Designing a minibinder for a nucleotidyltransferase domain: which side chains suit the site

The target is a polymerase beta nucleotidyltransferase domain-containing protein from Pseudomonadota. The binder is a 66-residue minibinder.

Target sequence: MNIEDMKNAVAKWAVTEPIIRKAYVFGSRVRGTHKPNSDLDVAVEIYTLLGDENPLTTWICEAQRLKASIAGIVPMIIDLYWYGGAIETPCVHAGLQDGNIMVFDAEAALPT

Starting design: MSVELTPEQQAIVEEAVEFMTDPRYGPAVDDEEIIRAVKSRLIRRGDPEAADEVVELVREAKRRRR

Modelled complex:
Amino acid sequence: MNIEDMKNAVAKWAVTEPIIRKAYVFGSRVRGTHKPNSDLDVAVEIYTLLGDENPLTTWICEAQRLKASIAGIVPMIIDLYWYGGAIETPCVHAGLQDGNIMVFDAEAALPT
Amino acid sequence: MSVELTPEQQAIVEEAVEFMTDPRYGPAVDDEEIIRAVKSRLIRRGDPEAADEVVELVREAKRRRR
């Protein structure tokens, strides 16, 4: 599966998940340092669900469902991560800075 | 401790533990902040007994550091 196919598959998944604000592919497959069997690293920014206090709460409580849904749509093993910014998720932030492709932006997709 | 967790509640425990122990998240989010988040969701869903059980399972898993 090439990078364009991976981008399209992740975007297709993100469209089905209303809580996804942005999605990125990153890691060794984006940098070109991967092995043939490497996982695809995916990071997401999310909205806070009604009733939750912050995105962290939403992530912890929704993450396993999201991981199951992406595994049902994207035909690769996915490492799915919450990106909450440089302060709350500094290691994910650093991984994105090393190389990423934004594959979905819910606010860019909405008609105005 | 005999509160049976739903599959959804078990998934919450799994993610909380993974979040606390995955080096790629790092230590920027305090363990107590994660525990408060889980507890608040379960209490809001009307299941305070499951919230207590989830908190205990998460604390126990953190002590093991695996």
């Amino acid at each position: 599966m090439n990078i364009e196919d991976m981008k399209n598959a992740v975007a297709k998944w993100a469209v089905t998940e209303p809580i996804i604000r942005k999605a990125y592919v990153f890691g060794s497959r984006v940098r070109g340092t991967h092995k043939p069997n490497s996982d695809l690293d995916v990071a997401v920014e999310i909205y806070t669900l009604l009733g939750d206090e912050n995105p962290l709460t939403t992530w912890i409580c929704e993450a396993q469902r999201l991981k199951a849904s992406i595994a049902g749509i994207v035909p690769m093993i996915i490492d799915l991560y919450w990106y909450g910014g440089a302060i709350e998720t500094p290691c994910v932030h650093a991984g994105l800075q090393d190389g990423n492709i934004m594959v979905f932006d819910a606010e860019a997709a909405l008609p105005t | 401790m005999s509160v049976e967790l739903t599959p959804e509640q078990q998934a919450i425990v799994e993610e909380a533990v993974e979040f606390m122990t995955d080096p790629r998240y790092g230590p920027a989010v305090d363990d107590e902040e994660i525990i408060r988040a889980v507890k608040s969701r379960l209490i809001r869903r009307g299941d305070p007994e499951a919230a207590d059980e989830v908190v205990e399972l998460v604390r126990e898993a953190k002590r093991r550091r695996r």

Structures and outcomes here are computed, not measured: each effect is read from how a structure prediction model scores the interface. Whether any design really binds is unknown.

In the predicted pose, the starting design lays helix 1, the loop after it and helix 2 against the target. Binder Phe19 sits among target Leu56, Trp59, Ile60 and Trp82. Binder Glu15 reaches target Trp59, Gln64 and Lys67, while Arg41 pairs with target Asp52 and Glu62, and Arg44 meets Gly51. In the loop, binder Tyr25 lies against target Tyr81 and Trp82. Each round tries substitutions on the working design, which changes only when a set is favored.

Round 1. What happens with E15L in helix 1, Y25Q in the loop and A37H in helix 2?

Result: the set is strongly disfavored by the calculation, and the model no longer settles on a placement. Glu15 had bonded to target Trp59, Gln64 and Lys67, Tyr25 had packed on Tyr81 and Trp82, and Ala37 had touched Thr57. Glutamine probably suits those aromatic neighbors less well than tyrosine, but the three effects cannot be separated.

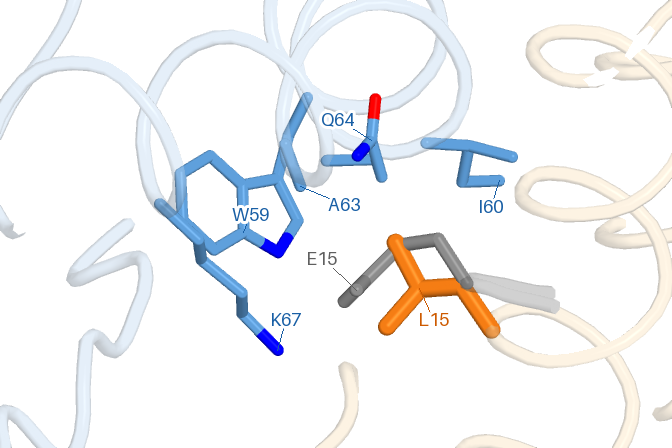
Close-up of E15L, with the old side chain gray, the new one orange and target Trp59, Ile60, Ala63, Gln64 and Lys67 blue. The close-ups each come from a single predicted structure, whose polar contacts are dashed; some don't hold up in repeat predictions, and the text doesn't count them.

Round 2. How do A11D, I12P and E15D, all in helix 1, fare together?

Result: strongly disfavored, again with no dependable pose. Ala11 had packed on target Gln64 and Ile12 on Cys61, beside the bonds made by Glu15. Proline tends to disrupt helices, so it may contribute, though neither aspartate can be ruled out.

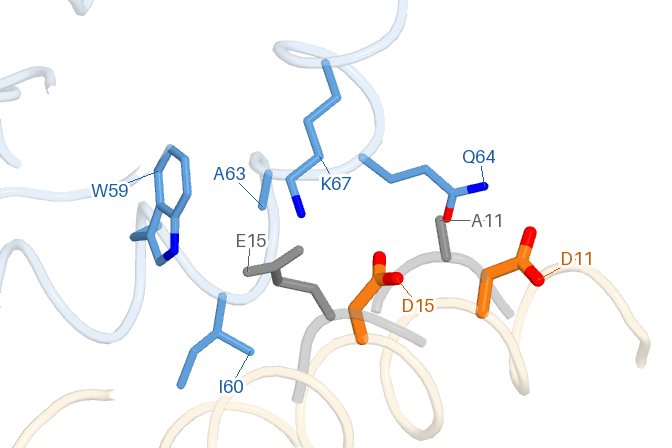
Close-up of E15D and A11D, with target Trp59, Ile60, Ala63, Gln64 and Lys67.

Round 3. What do E15L in helix 1, P23V in the loop and R41M in helix 2 do?

Result: the calculation strongly disfavors them, and the predicted complex loses its definition. Pro23 had only grazed target Cys91, but Arg41 had formed salt bridges with Asp52 and Glu62. Methionine has no charge to offer those acids, a likely part of the loss.

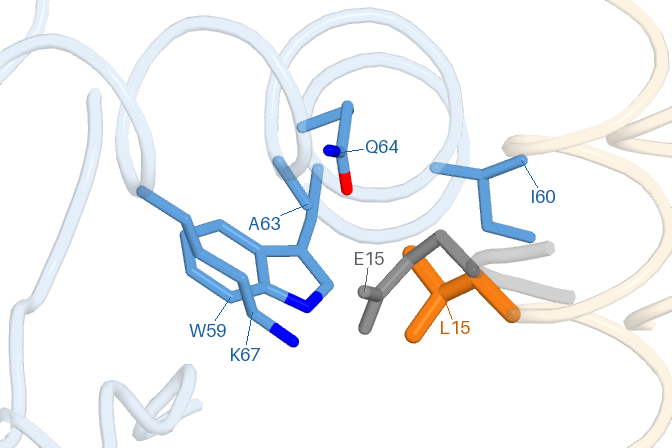
Close-up of E15L, with target Trp59, Ile60, Ala63, Gln64 and Lys67.

Round 4. What is the effect of E14H in helix 1 with R41F and R44Y in helix 2?

Result: strongly disfavored, with no reliable placement left. Glu14 had packed on target Gln64, Arg41 had paired with Asp52 and Glu62, and the Arg44 side chain had hydrogen-bonded to the backbone of Gly51. Two positive charges leave an acidic patch, which probably hurts.

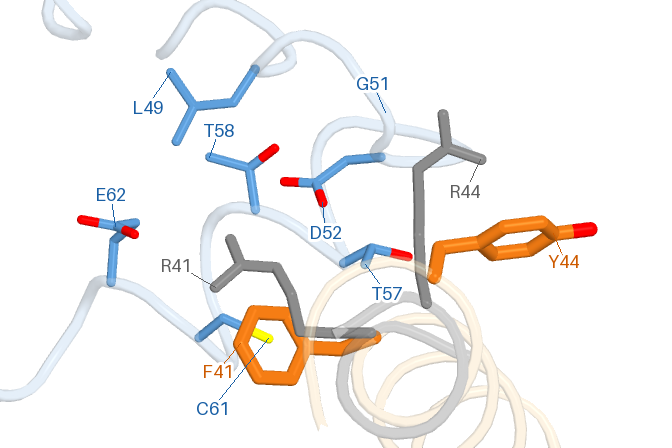
Close-up of R41F and R44Y, with target Leu49, Gly51, Asp52, Thr57, Thr58, Cys61 and Glu62.

Round 5. What do E15T in helix 1, V29I in the loop and A37S in helix 2 do?

Result: favored by the calculation, so all three are carried forward. Thr15 keeps only the packing on target Ile60, giving up the bonds of Glu15. Ile29 now packs on Leu56, where Val29 had touched Glu88, and Ser37 adds Glu53 to Thr57. The backbone of binder Gly26 also gains a hydrogen bond with that of Glu88. The larger hydrophobic Ile29 plausibly suits Leu56, but the gain belongs to the trio.

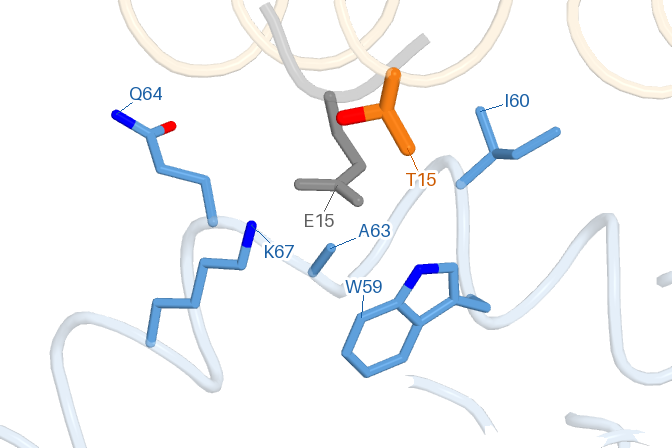
Close-up of E15T, with target Trp59, Ile60, Ala63, Gln64 and Lys67.

Round 6. How does the working design respond to E8Q in helix 1, G26M in the loop and R44Q in helix 2?

Result: disfavored, with a shifted pose. Gln44 still packs on target Gly51 but loses the salt bridge that Arg44 now makes with Asp52, as expected of an uncharged side chain. Met26 reaches Cys91 while the backbone bond to Glu88 disappears. Residue 8 had little contact to lose.

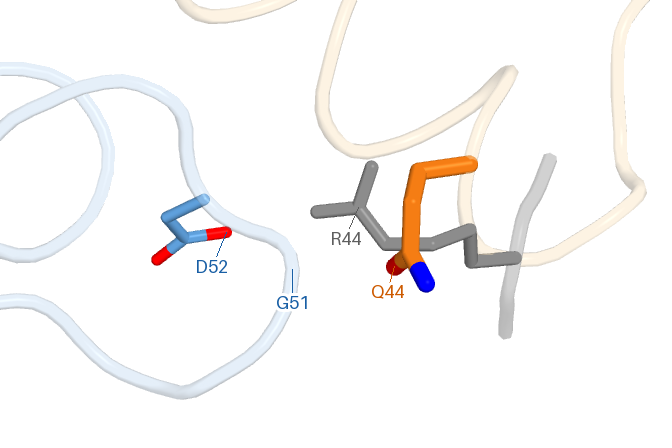
Close-up of R44Q, with target Gly51 and Asp52.

Round 7. What follows from I12S and F19E in helix 1 and Y25F in the loop?

Result: strongly disfavored, and the pose dissolves. Ile12 had packed on target Ile60 and Cys61, Phe19 on Leu56, Trp59, Ile60 and Trp82, and Tyr25 on Thr89. A negative charge in place of Phe19 is poorly matched to such a hydrophobic pocket, which may explain much of the fall.

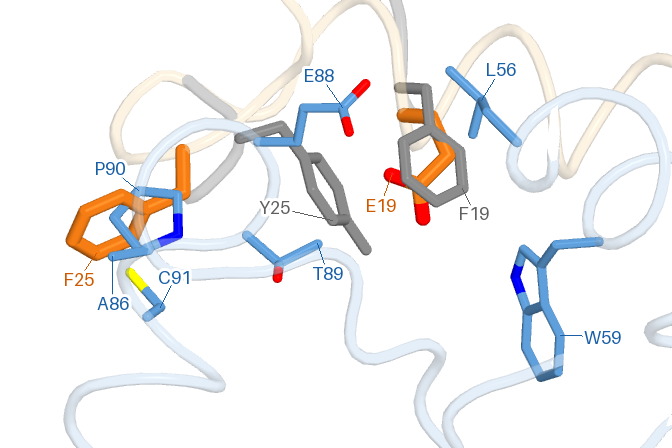
Close-up of F19E and Y25F, the variant laid onto the earlier design's pose, with target Leu56, Trp59, Ala86, Glu88, Thr89, Pro90 and Cys91.

Round 8. What do Q10E in helix 1 and E33R and R44A in helix 2 bring?

Result: the calculation disfavors the set. Arg33 replaces a like-charge approach to target Glu53 with a salt bridge to Glu88 and packing on Leu56, yet that does not rescue the design. Ala44 merely grazes Gly51 and cannot pair with Asp52, a probable cost. Residue 10 touches nothing before or after.

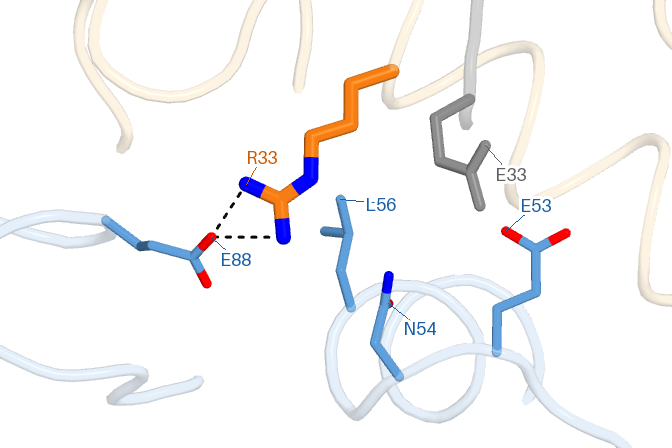
Close-up of E33R, with target Glu53, Asn54, Leu56 and Glu88.

Round 9. What is the outcome of I12L and F19V in helix 1 with R44S in helix 2?

Result: disfavored. Leu12 keeps target Cys61 but not Ile60, Val19 only skims Leu56, Trp59 and Ile60, and Ser44 has no lasting contact. Valine is probably too small to fill the space Phe19 occupied, though the loss at Arg44 is mixed in.

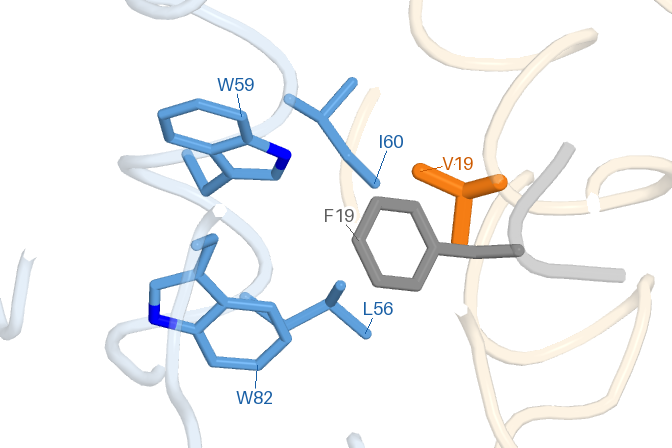
Close-up of F19V, with target Leu56, Trp59, Ile60 and Trp82.

Round 10. What happens with A11Q in helix 1 and R36L and R44F in helix 2?

Result: strongly disfavored. Gln11 still packs on target Gln64, and residue 36 lacks a steady contact either way. Phe44 packs on Leu50 and Gly51 but, being uncharged, leaves Asp52 unpaired. That may matter, as may the lost packing of binder Ile34 on Leu56.

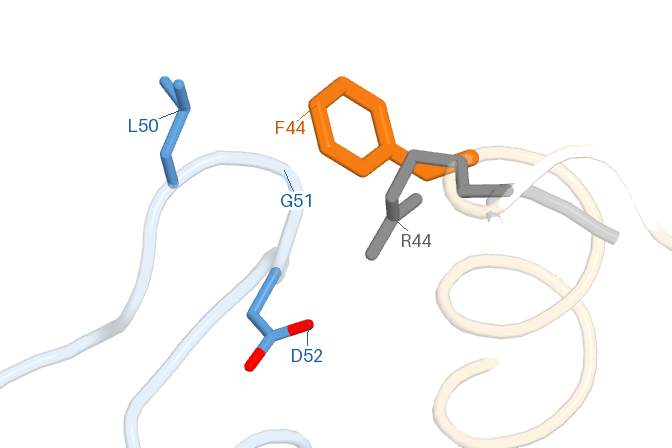
Close-up of R44F, with target Leu50, Gly51 and Asp52.

Round 11. How do R24L in the loop and E33R and V38I in helix 2 score?

Result: disfavored, even though Leu24 touches more of the target (Tyr81, Cys91 and Val92) than Arg24 did, and Arg33 again pairs with Glu88. Ile38 keeps Ile60 but drops Cys61. The contacts at the changed positions do not account for the result; losses elsewhere, including the Gly26 backbone bond to Glu88, may.

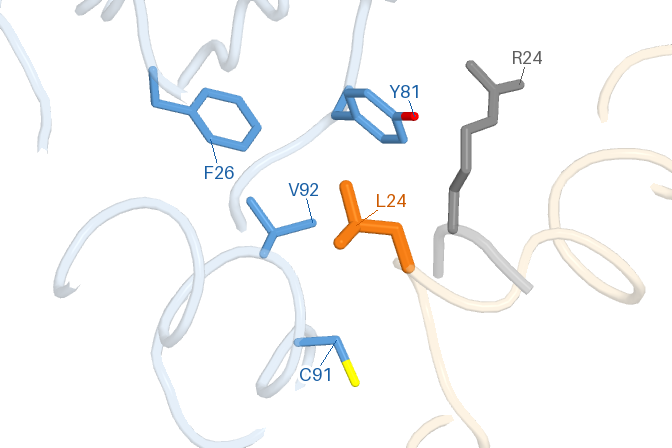
Close-up of R24L, the old binder laid onto the new pose, with target Phe26, Tyr81, Cys91 and Val92.

Round 12. What do E8D and A16G in helix 1 and R41L in helix 2 do?

Result: strongly disfavored, with no trustworthy pose. Ala16 had packed on target Ile60, and Arg41 had bridged Asp52 and Glu62. Leucine cannot answer those two acids, a likely contributor.

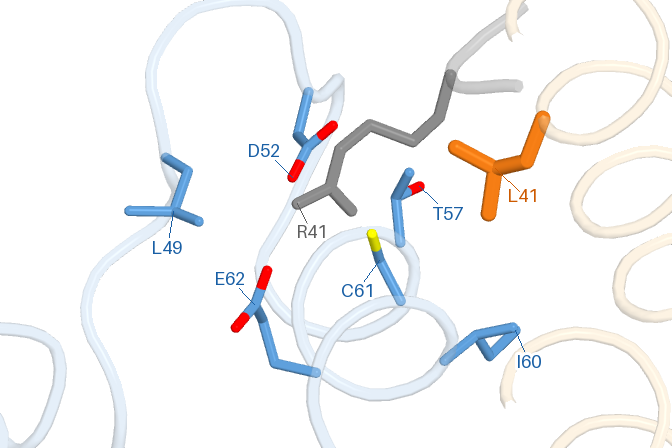
Close-up of R41L, with target Leu49, Asp52, Thr57, Ile60, Cys61 and Glu62.

Round 13. What comes of E8K and A11G in helix 1 with R41D in helix 2?

Result: disfavored. Lys8 gains a salt bridge with target Glu62, but Asp41 now sits near Asp52, so like charges meet where opposite ones had paired. That repulsion probably outweighs the gain. Gly11 also loses most of the packing on Gln64.

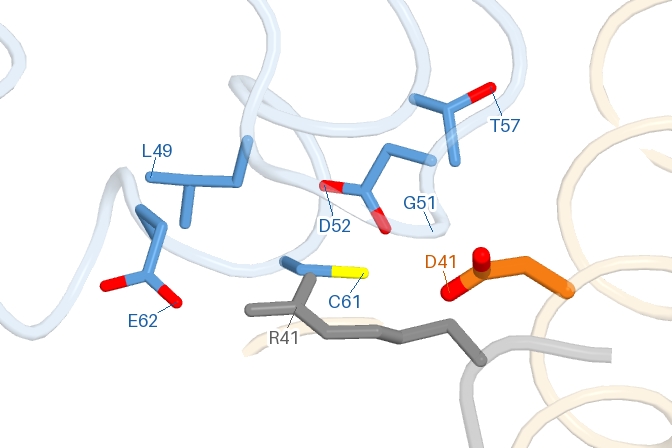
Close-up of R41D, with target Leu49, Gly51, Asp52, Thr57, Cys61 and Glu62.

Round 14. What is the effect of R24K in the loop and R41K and R45Y in helix 2?

Result: strongly disfavored. Lys41 holds target Asp52 but no longer Glu62, which hints that positive charge alone is not enough there. Lys24 trades Cys91 for Tyr81 and Val92, and Tyr45 makes no steady contact. These changes only partly explain so large a drop.

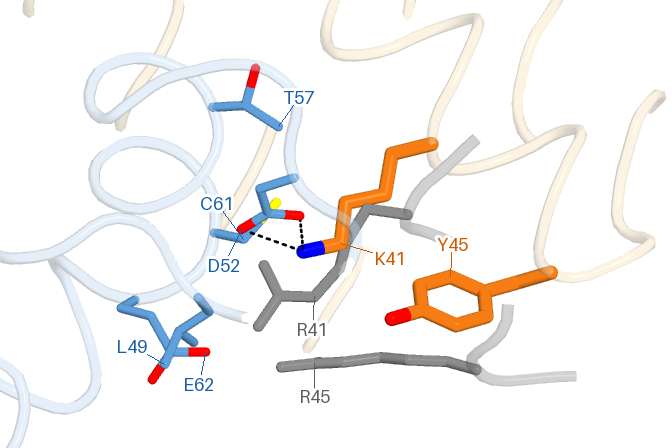
Close-up of R41K and R45Y, with target Leu49, Asp52, Thr57, Cys61 and Glu62.

Round 15. What do I12L and T15V in helix 1 and V38L in helix 2 do?

Result: strongly disfavored, with the binder's position left unresolved. All three old side chains had packed on target Ile60, and Ile12 and Val38 also on Cys61. The replacements are hydrophobic too, so the contacts offer no clear reason.

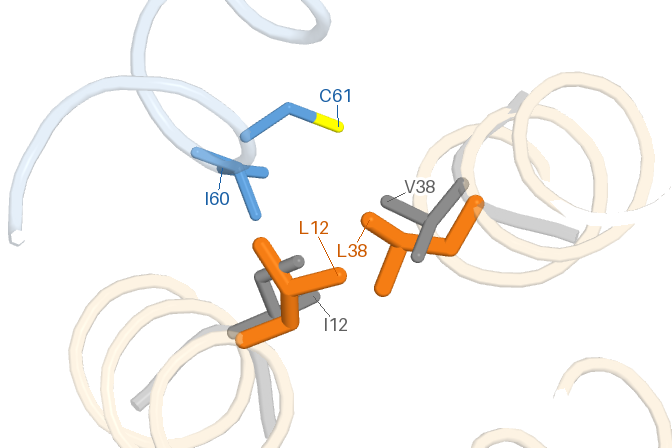
Close-up of I12L and V38L, with target Ile60 and Cys61.

Round 16. What changes with T21V in helix 1, E56A in helix 3 and R66Q near the chain's end?

Result: favored, and all three join the working design. None of these positions steadily touches the target, before or after, so the contacts do not explain the improvement.

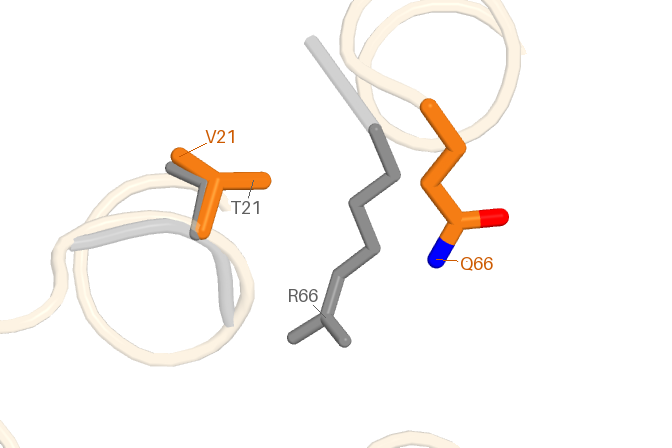
Close-up of T21V and R66Q, with no target residue close enough to be drawn.

Round 17. How do D30S in the loop and E33L and R36H in helix 2 fare?

Result: strongly disfavored. Leu33 gains packing on target Leu56, while His36 swaps the salt bridge of Arg36 with Glu53 for a hydrogen bond. Weaker charge pairing may cost something, but these modest changes do not explain the size of the fall.

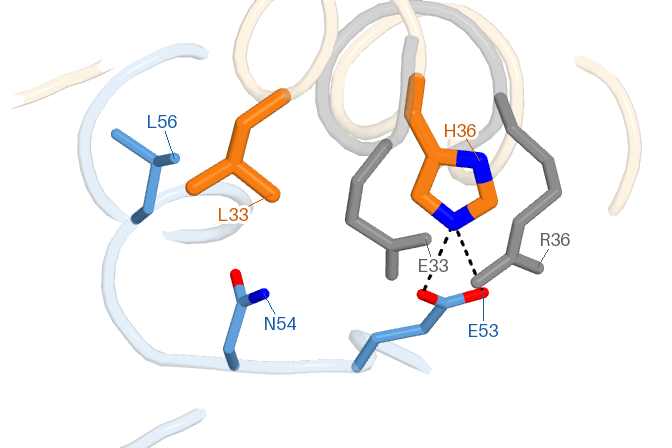
Close-up of E33L and R36H, with target Glu53, Asn54 and Leu56.

Round 18. What do F19M in helix 1, Y25L in the loop and R36H in helix 2 do?

Result: disfavored. Met19 touches the same four target residues as Phe19 but lacks an aromatic ring to set beside Trp59 and Trp82, a possible cost. Leu25 moves from Thr89 to Tyr81, His36 again replaces the salt bridge to Glu53, and the Gly26 backbone bond to Glu88 is lost.

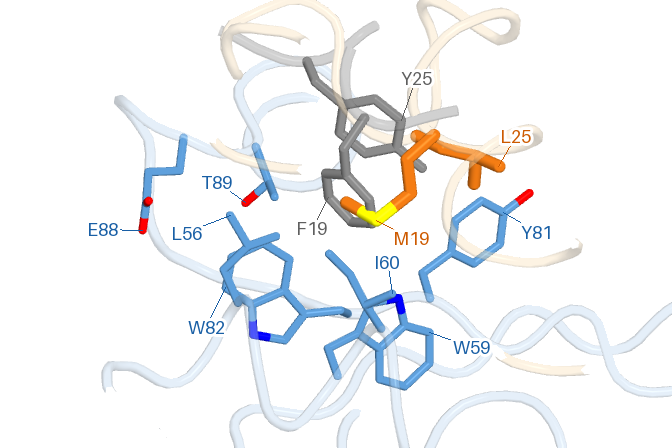
Close-up of F19M and Y25L, with target Leu56, Trp59, Ile60, Tyr81, Trp82, Glu88 and Thr89.

The best design overall is the one from round 16, carrying E15T, T21V, V29I, A37S, E56A and R66Q. The calculation favors it strongly over the start.

Final design: MSVELTPEQQAIVETAVEFMVDPRYGPAIDDEEIIRSVKSRLIRRGDPEAADEVVALVREAKRRRQ

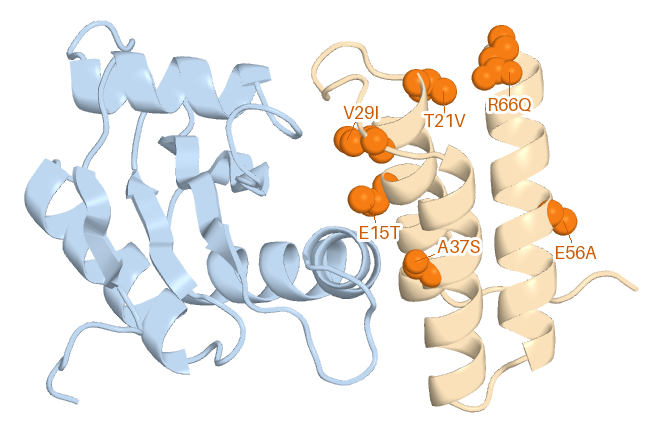
The whole final complex, target pale blue and binder pale orange, with the side chains that differ from the start as orange spheres.

What does this target want from a binder? The predictions favor a hydrophobic face on helix 1, with Phe19 set among target Leu56, Trp59, Ile60 and Trp82; glutamate, valine and methionine there all came in disfavored sets. Ile12 and Val38 pack around Ile60, and even close hydrophobic relatives appeared only in losing sets. Threonine at 15 and isoleucine at 29 arrived in a favored trio, so their separate worth is unknown.

On helix 2, the predictions favor arginine at 41 and 44, facing target Asp52, Glu62 and Gly51. Every replacement tried at either position was in a disfavored set, including lysine at 41. Arg36, facing Glu53, also looks worth keeping. In the loop, Tyr25 and Gly26 are best left alone, as no set that changed them was favored.

What to avoid, on these predictions, is acid facing Asp52, charge in the Phe19 pocket, and trusting a new contact by itself: Arg33 gained a salt bridge twice, and both sets still lost. Because substitutions came in threes, these are leanings, not proofs for single residues.